Mutating a nanobody against coenzyme PQQ synthesis protein D

The target is coenzyme PQQ synthesis protein D from Ignavibacteria, or possibly one domain of it.

Target sequence: MFKKNKNLSEVNYLELTPIRNYNHIEEEKNKVSVLVPRFTNKFLVKYLVPRLKSPDIKVKLDKFGSAAWLKADGNKNVQLICDELLSEFGEEINPVVERVTKFYTQLYQYQFISFKELKERK

Starting nanobody, numbered sequentially along the chain: QVQLQESGGGLVQAGGSLRLSCAASGTGFIFGTMGWYRQAPGKERELVASITIFGFYDYADSVKGRFTISRDNAKNTVYLQMNSLKPEDTAVYYCAVNNRLTFDGGGEFDYWGQGTQVTVSS

Predicted starting complex, target first:
């Protein structure tokens, strides 16, 4: 039983600054695969068939997920990221705040990203 | 290479329940999003429910509170428990898999089942 990251409902989500915890590779059509070194993310090891041929687990992201991942560079808060994604994709990504919030919450809870404002607290 | 086999459809009275299952074969672990779509005669195919590998789910508004999606990653199987069925739920239900972690549980799905008929009589 793992202790989850800090409860996000206690902060203004749009003011949080997401930062990636893993490297990635870029693919065609502006999509990325997140590179998770084997045995470094305990949530992933229980969902995977064991593989001995690769040092990294590749987690493929779709078009919108890839764009959101790339913007989680530690330099932009969630509000700015939503504004940029809306500018880049238009109505196709709406409702952008709700969708980004859901996506980053998944990534945060499974330790794919951190929020800078939360890392320095006990 | 990935084949999807739906089961569990049939004829049921309004207010009844059905449980749909979809097993993936031909690939080991499906590292992405699984979902259920439905298509009624003369209508476009619509997303019913989706679930990520982390267990985060989403539902169409018309089925919230009545349908429950779940998955068993070890068996590469997704389920749809359908309760309080209504005649407007009558459709062919399709299992779908995206081998990418999707931004919102929707998006482009790579593999589709043949479909299973659900008929709800009044």
């Amino acid at each position: 039983m793992f202790k989850k990251n800090k409860n996000l409902s206690e902060v203004n989500y749009l003011e949080l600054t997401p930062i990636r915890n893993y490297n990635h590779i870029e693919e065609e059509k502006n999509k990325v695969s997140v590179l998770v070194p084997r045995f470094t993310n305990k949530f992933l090891v229980k969902y995977l068939v064991p593989r001995l041929k690769s040092p990294d687990i590749k987690v493929k992201l779709d078009k919108f997920g890839s764009a959101a991942w790339l913007k989680a560079d530690g330099n932009k808060n969630v509000q700015l990221i939503c504004d940029e994604l809306l500018s880049e994709f238009g109505e196709e990504i709406n409702p952008v705040v709700e969708r980004v919030t859901k996506f980053y919450t998944q990534l945060y809870q499974y330790q794919f990203i951190s929020f800078k404002e939360l890392k320095e607290r006990k | 290479q990935v084949q999807l086999q739906e089961s569990g459809g049939g004829l049921v009275q309004a207010g009844g329940s059905l449980r749909l299952s979809c097993a993936a074969s031909g690939t080991g672990f499906i590292f992405g999003t699984m979902g259920w779509y439905r298509q009624a005669p003369g209508k476009e195919r619509e997303l019913v429910a989706s679930i990520t590998i982390f267990g985060f789910y989403d539902y169409a508004d018309s089925v919230k509170g009545r349908f429950t999606i779940s998955r068993d990653n070890a068996k590469n199987t997704v389920y749809l428990q359908m309760n309080s069925l209504k005649p407007e739920d009558t459709a062919v239900y399709y299992c779908a898999v995206n081998n990418r972690l999707t931004f919102d549980g929707g998006g482009e799905f790579d593999y589709w089942g043949q479909g299973t008929q659900v008929t709800v009589s009044s």

All structures and effects on binding described here are computed predictions, not experimental measurements.

1. Isoleucine in place of Phe56, in the binder's CDR2, leaves predicted binding about the same. The phenylalanine lies against Gln106 and Tyr110 on a target helix, whereas isoleucine reaches only Gln106. The ring's contact with Tyr110 therefore seems dispensable. The starting design remains the best so far.

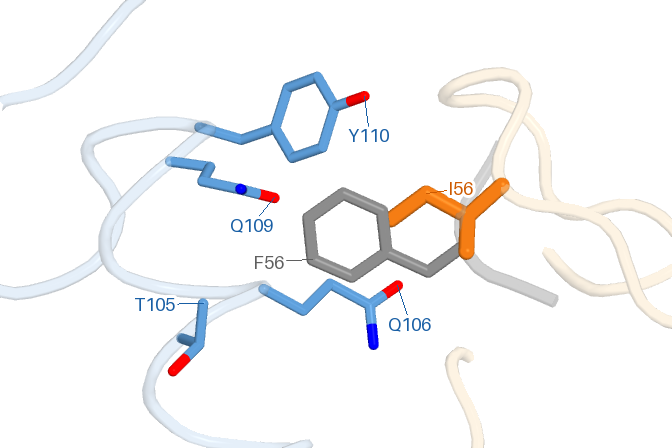
Isoleucine in place of Phe56 near target Gln106 and Tyr110, with the old side chain gray, the new one orange and target residues blue. Here and below, any dashes link polar atoms that lie close in one sampled model; only those that persist from model to model count as bonds in the text.

2. Leucine in place of Phe56, with phenylalanine in place of Arg100 in CDR3, is predicted to impair binding. The arginine forms a salt bridge with target Glu27 and a hydrogen bond to the backbone of Leu61, neither of which a phenyl ring can supply. That is a plausible cause, but the variant cannot be placed reliably and neither mutation is tested alone. Both are dropped.

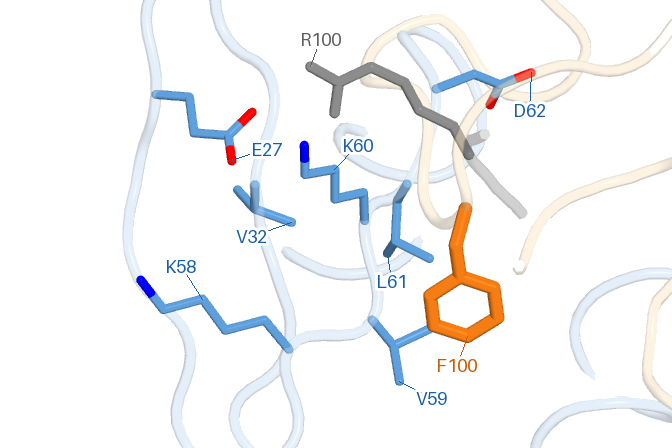
Phenylalanine in place of Arg100 near target Glu27, Lys60 and Leu61, with the variant laid onto the earlier pose.

3. Lysine in place of Leu101, in CDR3, gives a predicted loss and is rejected. The leucine rests on target Val59 and Leu61, while its backbone pairs with Lys60 and Asp62. No dependable arrangement emerges for the lysine variant, presumably because a charge is poorly tolerated on this nonpolar patch.

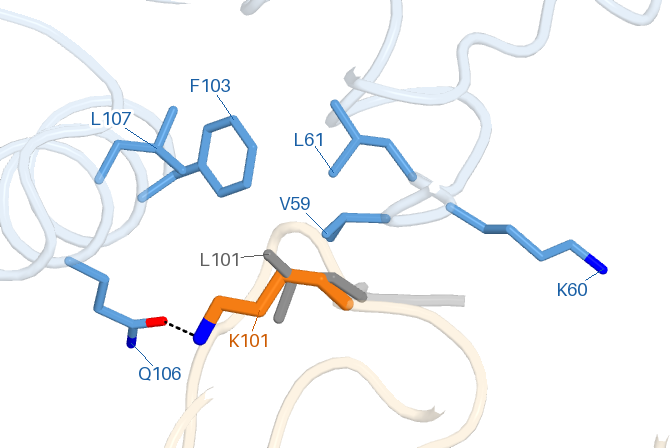
Lysine in place of Leu101, near target Val59, Leu61 and Phe103.

4. Aspartate in place of Leu101, with serine in place of Thr102, is also predicted to impair binding, and neither is kept. The binder's position is again uncertain. The threonine normally touches target Asp62, and its replacement may contribute. Still, losses with either charge at binder position 101 suggest that this site needs a hydrophobic side chain.

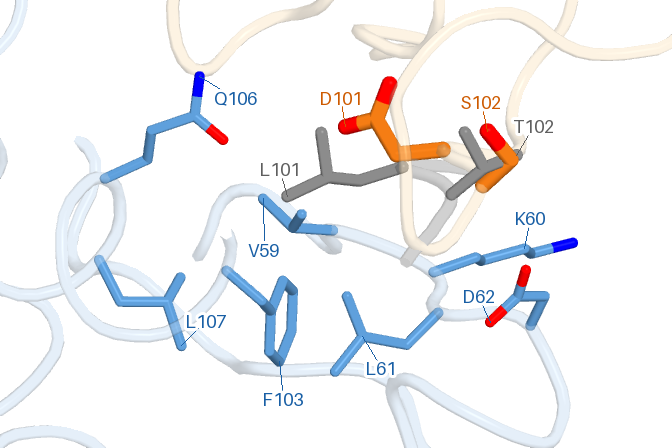
Aspartate in place of Leu101 and serine in place of Thr102, near target Val59, Leu61 and Asp62.

5. Aspartate in place of Gly28 in CDR1, with glutamate in place of Asp58 in CDR2, yields a predicted gain. Neither position touches the target consistently before or after, and the binder's Phe29 and Thr102 actually leave target Tyr47 and Asp62, respectively. The contacts do not explain the result. Both mutations enter the best design so far.

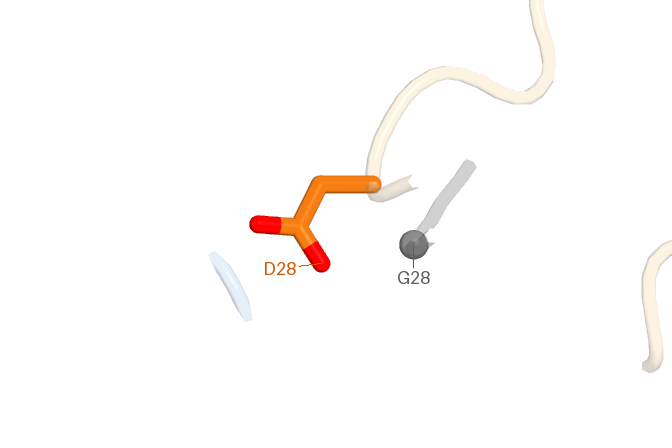
Aspartate in place of Gly28, with the old binder laid onto the new pose and no target residue close enough to draw.

6. Valine in place of Asn99, in CDR3, is predicted to improve binding and is carried forward. The asparagine only grazes target Lys60, but valine settles against it. Lysine has a long hydrocarbon stem beneath its charged tip, which probably makes it a good partner for a compact nonpolar group.

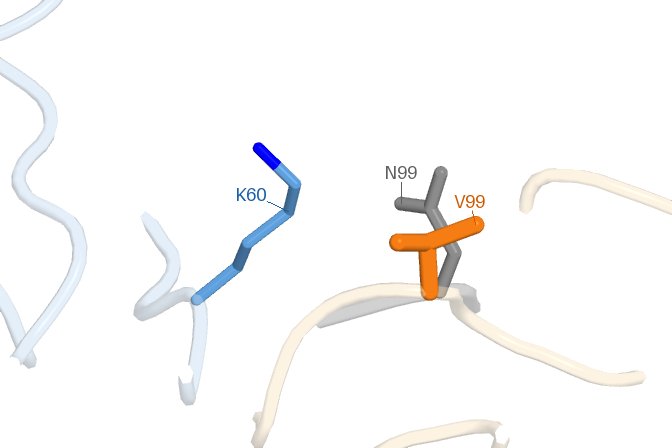
Valine in place of Asn99, beside target Lys60.

7. Leucine in place of Phe29 in CDR1, with phenylalanine in place of Arg100, produces a large predicted loss. The binder shifts: Leu29 meets target Lys60, while Phe100 moves to Leu44, abandoning the arginine's bonds to Glu27 and Leu61. The binder's Phe54 also loses its hydrogen bond to target Tyr110 and its contact with Phe112. The arginine may help fix the binder's orientation, although the two mutations cannot be separated. Neither is retained.

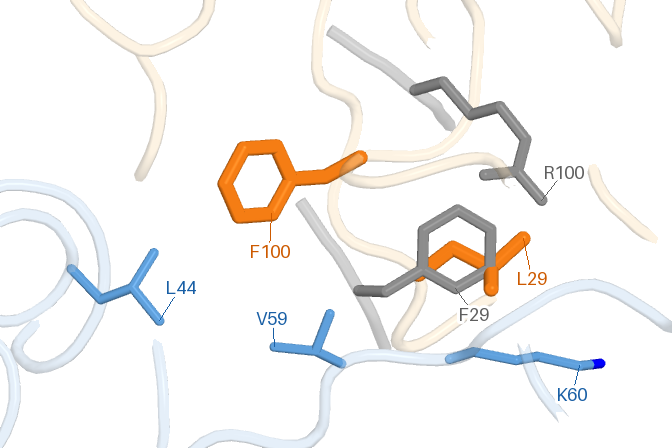
Leucine in place of Phe29 and phenylalanine in place of Arg100, with target Leu44, Val59 and Lys60, the old binder laid onto the new pose.

8. Glutamine in place of both Val99 and Arg100 is predicted to impair binding, so the pair is discarded. Gln99 scarcely reaches target Lys60. Gln100 still lies along target Lys60, Leu61 and Asp62, but lacks the salt bridge to Glu27 and the hydrogen bond to Leu61. Either change could be responsible, and escaping the arginine's nearness to the positively charged target Lys31 and Lys60 apparently does not compensate.

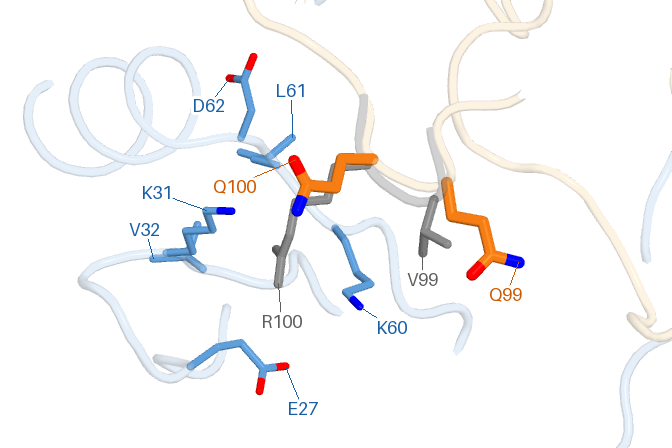
Glutamine in place of Val99 and Arg100, near target Glu27, Lys31 and Lys60.

9. With glutamate in place of Asp28, the result is a predicted loss, and aspartate stays. The aspartate merely brushes target Arg51 and Leu52; the glutamate residue makes a backbone hydrogen bond with Arg51. Neighbouring CDR1 residues gain contacts too, but the binder's Val99 loses target Lys60. The charge is unchanged, so the extra length may favor CDR1 contacts at the expense of CDR3.

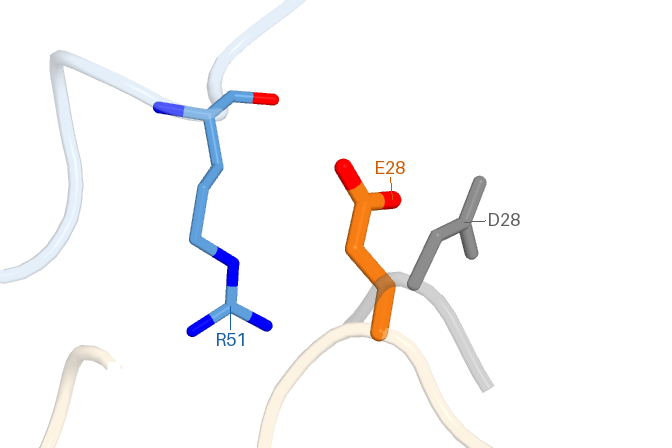
Glutamate in place of Asp28, beside target Arg51.

10. Leucine in place of Phe103, in CDR3, is predicted to improve binding and joins the best design so far. Like the ring, leucine sits among the target's helical residues Phe64, Ile93, Arg99 and Phe103, although it gives up Gly65, Val100 and a backbone hydrogen bond to Asp62. The binder shifts, and its Asp28 now forms both a salt bridge and a backbone hydrogen bond with target Lys58. The smaller side chain may allow a seating that lets CDR1 reach this strand.

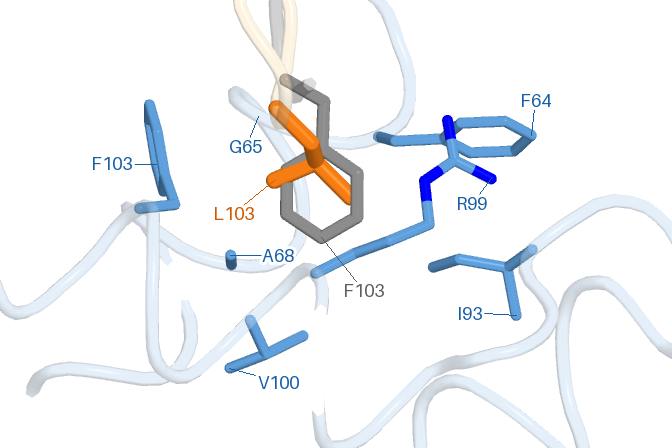
Leucine in place of Phe103, among target Phe64, Ile93, Arg99 and Phe103.

11. Leucine in place of Ile53, with serine in place of Phe56, both in CDR2, brings a predicted gain, and both are adopted. Leu53 keeps the isoleucine's contact with target Val59, which the binder's Leu101 now touches as well. Ser56 hydrogen bonds to target Gln106, where phenylalanine only rested against it. A hydroxyl suits that amide, but the credit belongs to the pair.

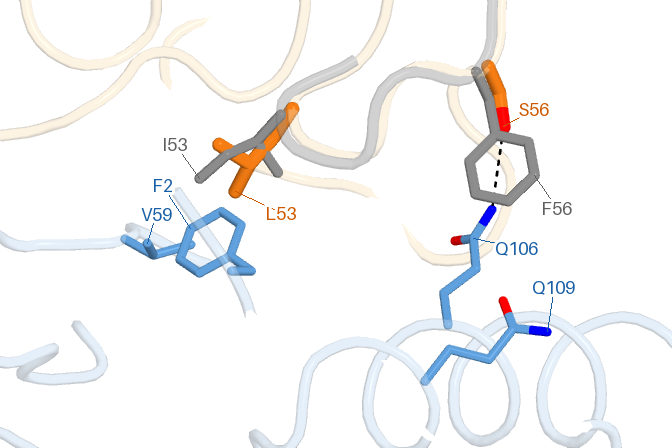
Leucine in place of Ile53 and serine in place of Phe56, near target Val59 and Gln106.

12. Tyrosine in place of Phe29, with leucine in place of Phe54 in CDR2, is predicted to impair binding severely. Phe29 lies on target Lys58 and Lys60, and Phe54 nestles among target Gln106, Leu107, Tyr110 and Phe112. In the shifted complex, Tyr29 hydrogen bonds to the backbone of target Arg51 and Leu52, Leu54 retains only Tyr110 of its old partners while meeting Phe43 and Tyr47, and the binder's Asp28 leaves target Lys58. The new contacts seem a poor exchange, and the variant is set aside.

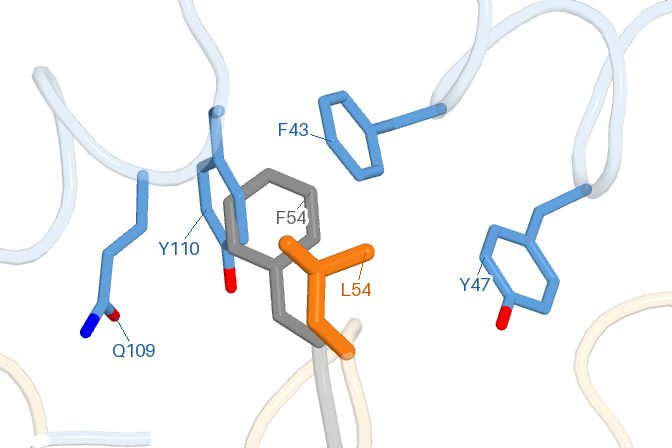
Leucine in place of Phe54, near target Phe43, Tyr47 and Tyr110, with the old binder laid onto the new pose.

13. A variant with tyrosine in place of both Phe54 and Leu103 shows a large predicted loss and is not kept. It has no trustworthy placement on the target, so its contacts are unknown. Both original side chains occupy largely hydrophobic sites, where a hydroxyl might lack a partner and, at binder position 103, added bulk might crowd the pocket.

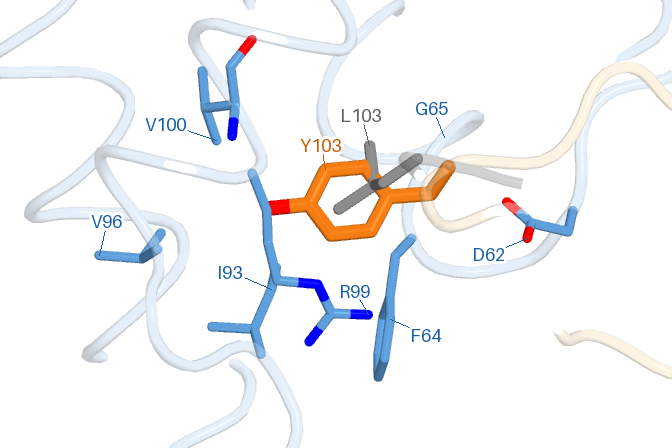
Tyrosine in place of Leu103, near target Phe64, Ile93 and Arg99.

14. Proline in place of both Thr102 and Gly105, in CDR3, is predicted to impair binding greatly, and both are rejected. Pro102 hardly touches the threonine's partner, target Asp62, and binder position 105 has no consistent contact either way. The binder's Leu101 loses target Val59, and its Asp28 loses the backbone bond to target Lys58. Proline restricts backbone angles, so one or both mutations may distort the loop.

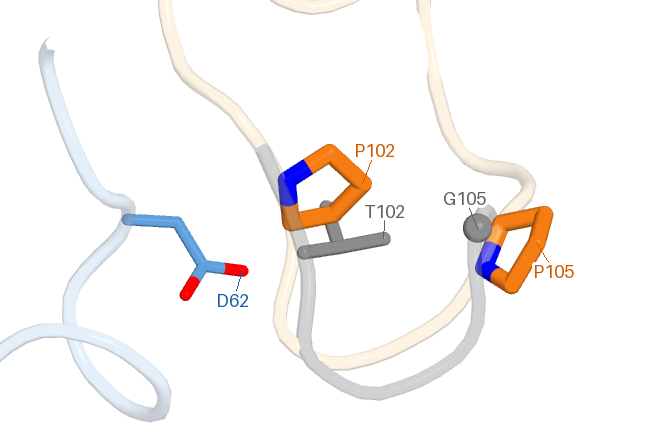
Proline in place of Thr102 and Gly105, with target Asp62.

15. Leucine in place of Phe54, with asparagine in place of Asp104 in CDR3, causes a large predicted loss. Leu54 holds on to target Tyr110 but no longer reaches Gln106, Leu107 or Phe112. Asn104 trades a salt bridge with target Arg99 for a backbone hydrogen bond and a contact with Lys102. The binder's Asp28 also comes away from target Lys58. A less filled hydrophobic site and a missing charge could both matter; neither mutation is carried forward.

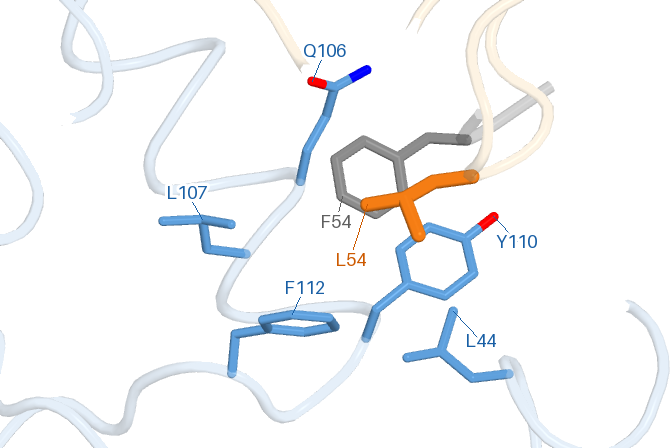
Leucine in place of Phe54, near target Leu107, Tyr110 and Phe112.

16. Asparagine in place of Glu58, with isoleucine in place of Gly107 in CDR3, is predicted to impair binding and is dropped. Neither binder position has a lasting target contact before or after, so the contacts offer no explanation. Overall charge or loop flexibility may be involved.

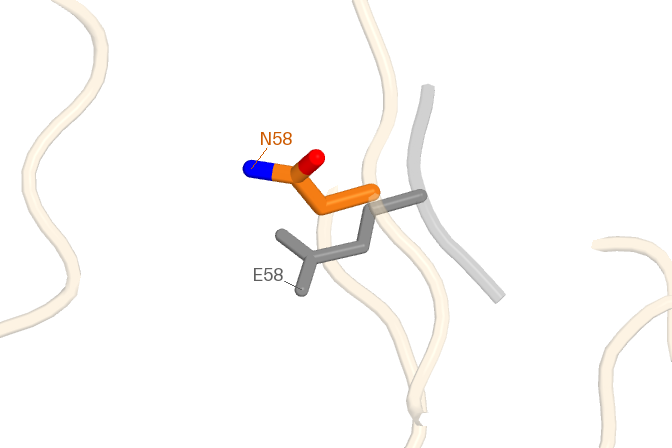
Asparagine in place of Glu58, with no target residue close enough to draw.

17. Tyrosine in place of Phe29, this time alone, gives a large predicted loss, so phenylalanine stays. The ring leaves target Lys58 and Lys60 for Leu48, hydrogen bonding to the backbone of Tyr47 and Val49. The binder shifts, and its Asp28 loses its hold on target Lys58. As in variant 12, the added hydroxyl appears to draw CDR1 into a less favorable arrangement, and here it suffices without any change at Phe54.

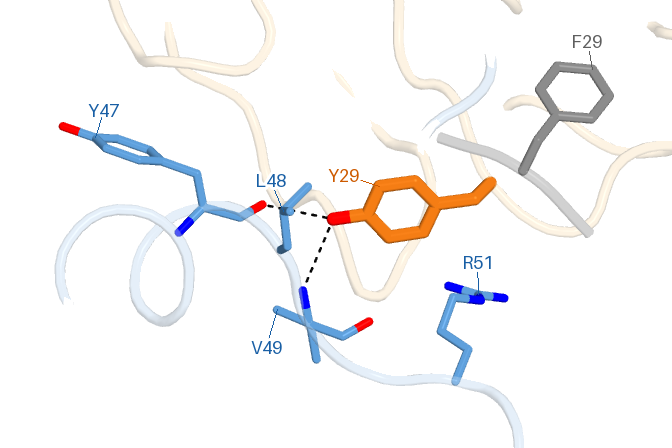
Tyrosine in place of Phe29, near target Tyr47, Leu48 and Val49, with the old binder laid onto the new pose.

18. Arginine in place of Thr33 in CDR1, with proline in place of Thr102, makes little predicted difference, and the best design so far stands. Binder position 33 has no regular target contact with either residue. Pro102 again only skims target Asp62; the binder's Leu103 gains a backbone hydrogen bond to that residue, while its Leu101 loses target Val59 and Phe103. Since Pro102 is tolerated here, suspicion in variant 14 falls on Pro105 or on the two prolines together.

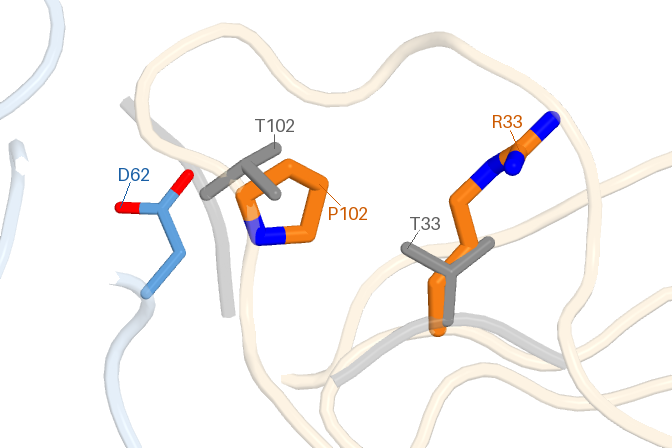
Proline in place of Thr102 and arginine in place of Thr33, with target Asp62.

The best design overall is variant 11, which carries Asp28, Leu53, Ser56, Glu58, Val99 and Leu103. It shows a large predicted gain over the start, and its interface is modelled with confidence.

Final sequence: QVQLQESGGGLVQAGGSLRLSCAASGTDFIFGTMGWYRQAPGKERELVASITLFGSYEYADSVKGRFTISRDNAKNTVYLQMNSLKPEDTAVYYCAVNVRLTLDGGGEFDYWGQGTQVTVSS

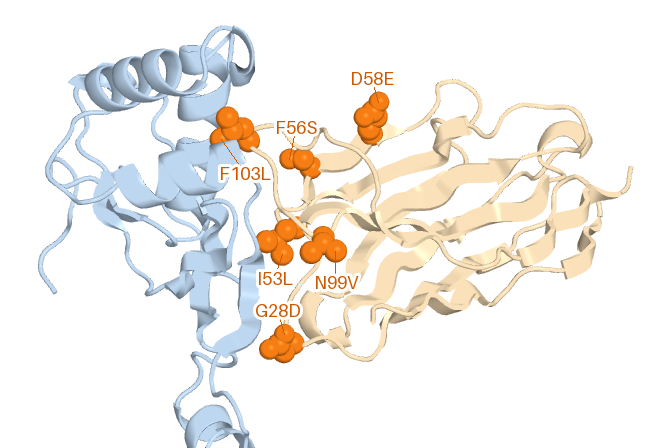
The whole final complex, with the target pale blue, the binder pale orange and side chains that differ from the start as orange spheres.

The predictions favor a binder that follows the target from Ile57 to Asp62, pairing with its backbone through binder residues 28, 30 and 101. Along this stretch, they favor a short acidic side chain at binder position 28 for target Lys58, phenylalanine at 29 and valine at 99 against target Lys60, and leucine at 101 on target Val59 and Leu61.

On the target's helices, the preferred side chains are leucine at binder position 103, in the pocket by target Phe64 and Ile93, and phenylalanine at 54, among target Leu107, Tyr110 and Phe112. Serine at 56 suits target Gln106, though its gain is seen only together with Leu53. The binder's Arg100 and Asp104 supply salt bridges to target Glu27 and Arg99 and appear worth keeping.

The predictions most clearly disfavor tyrosine at binder position 29, lysine at 101 and glutamate at 28. On evidence from paired mutations only, they also disfavor replacing Phe54, Arg100 or Asp104, putting aspartate at 101 or tyrosine at 103, and giving up the glycines at 105 and 107.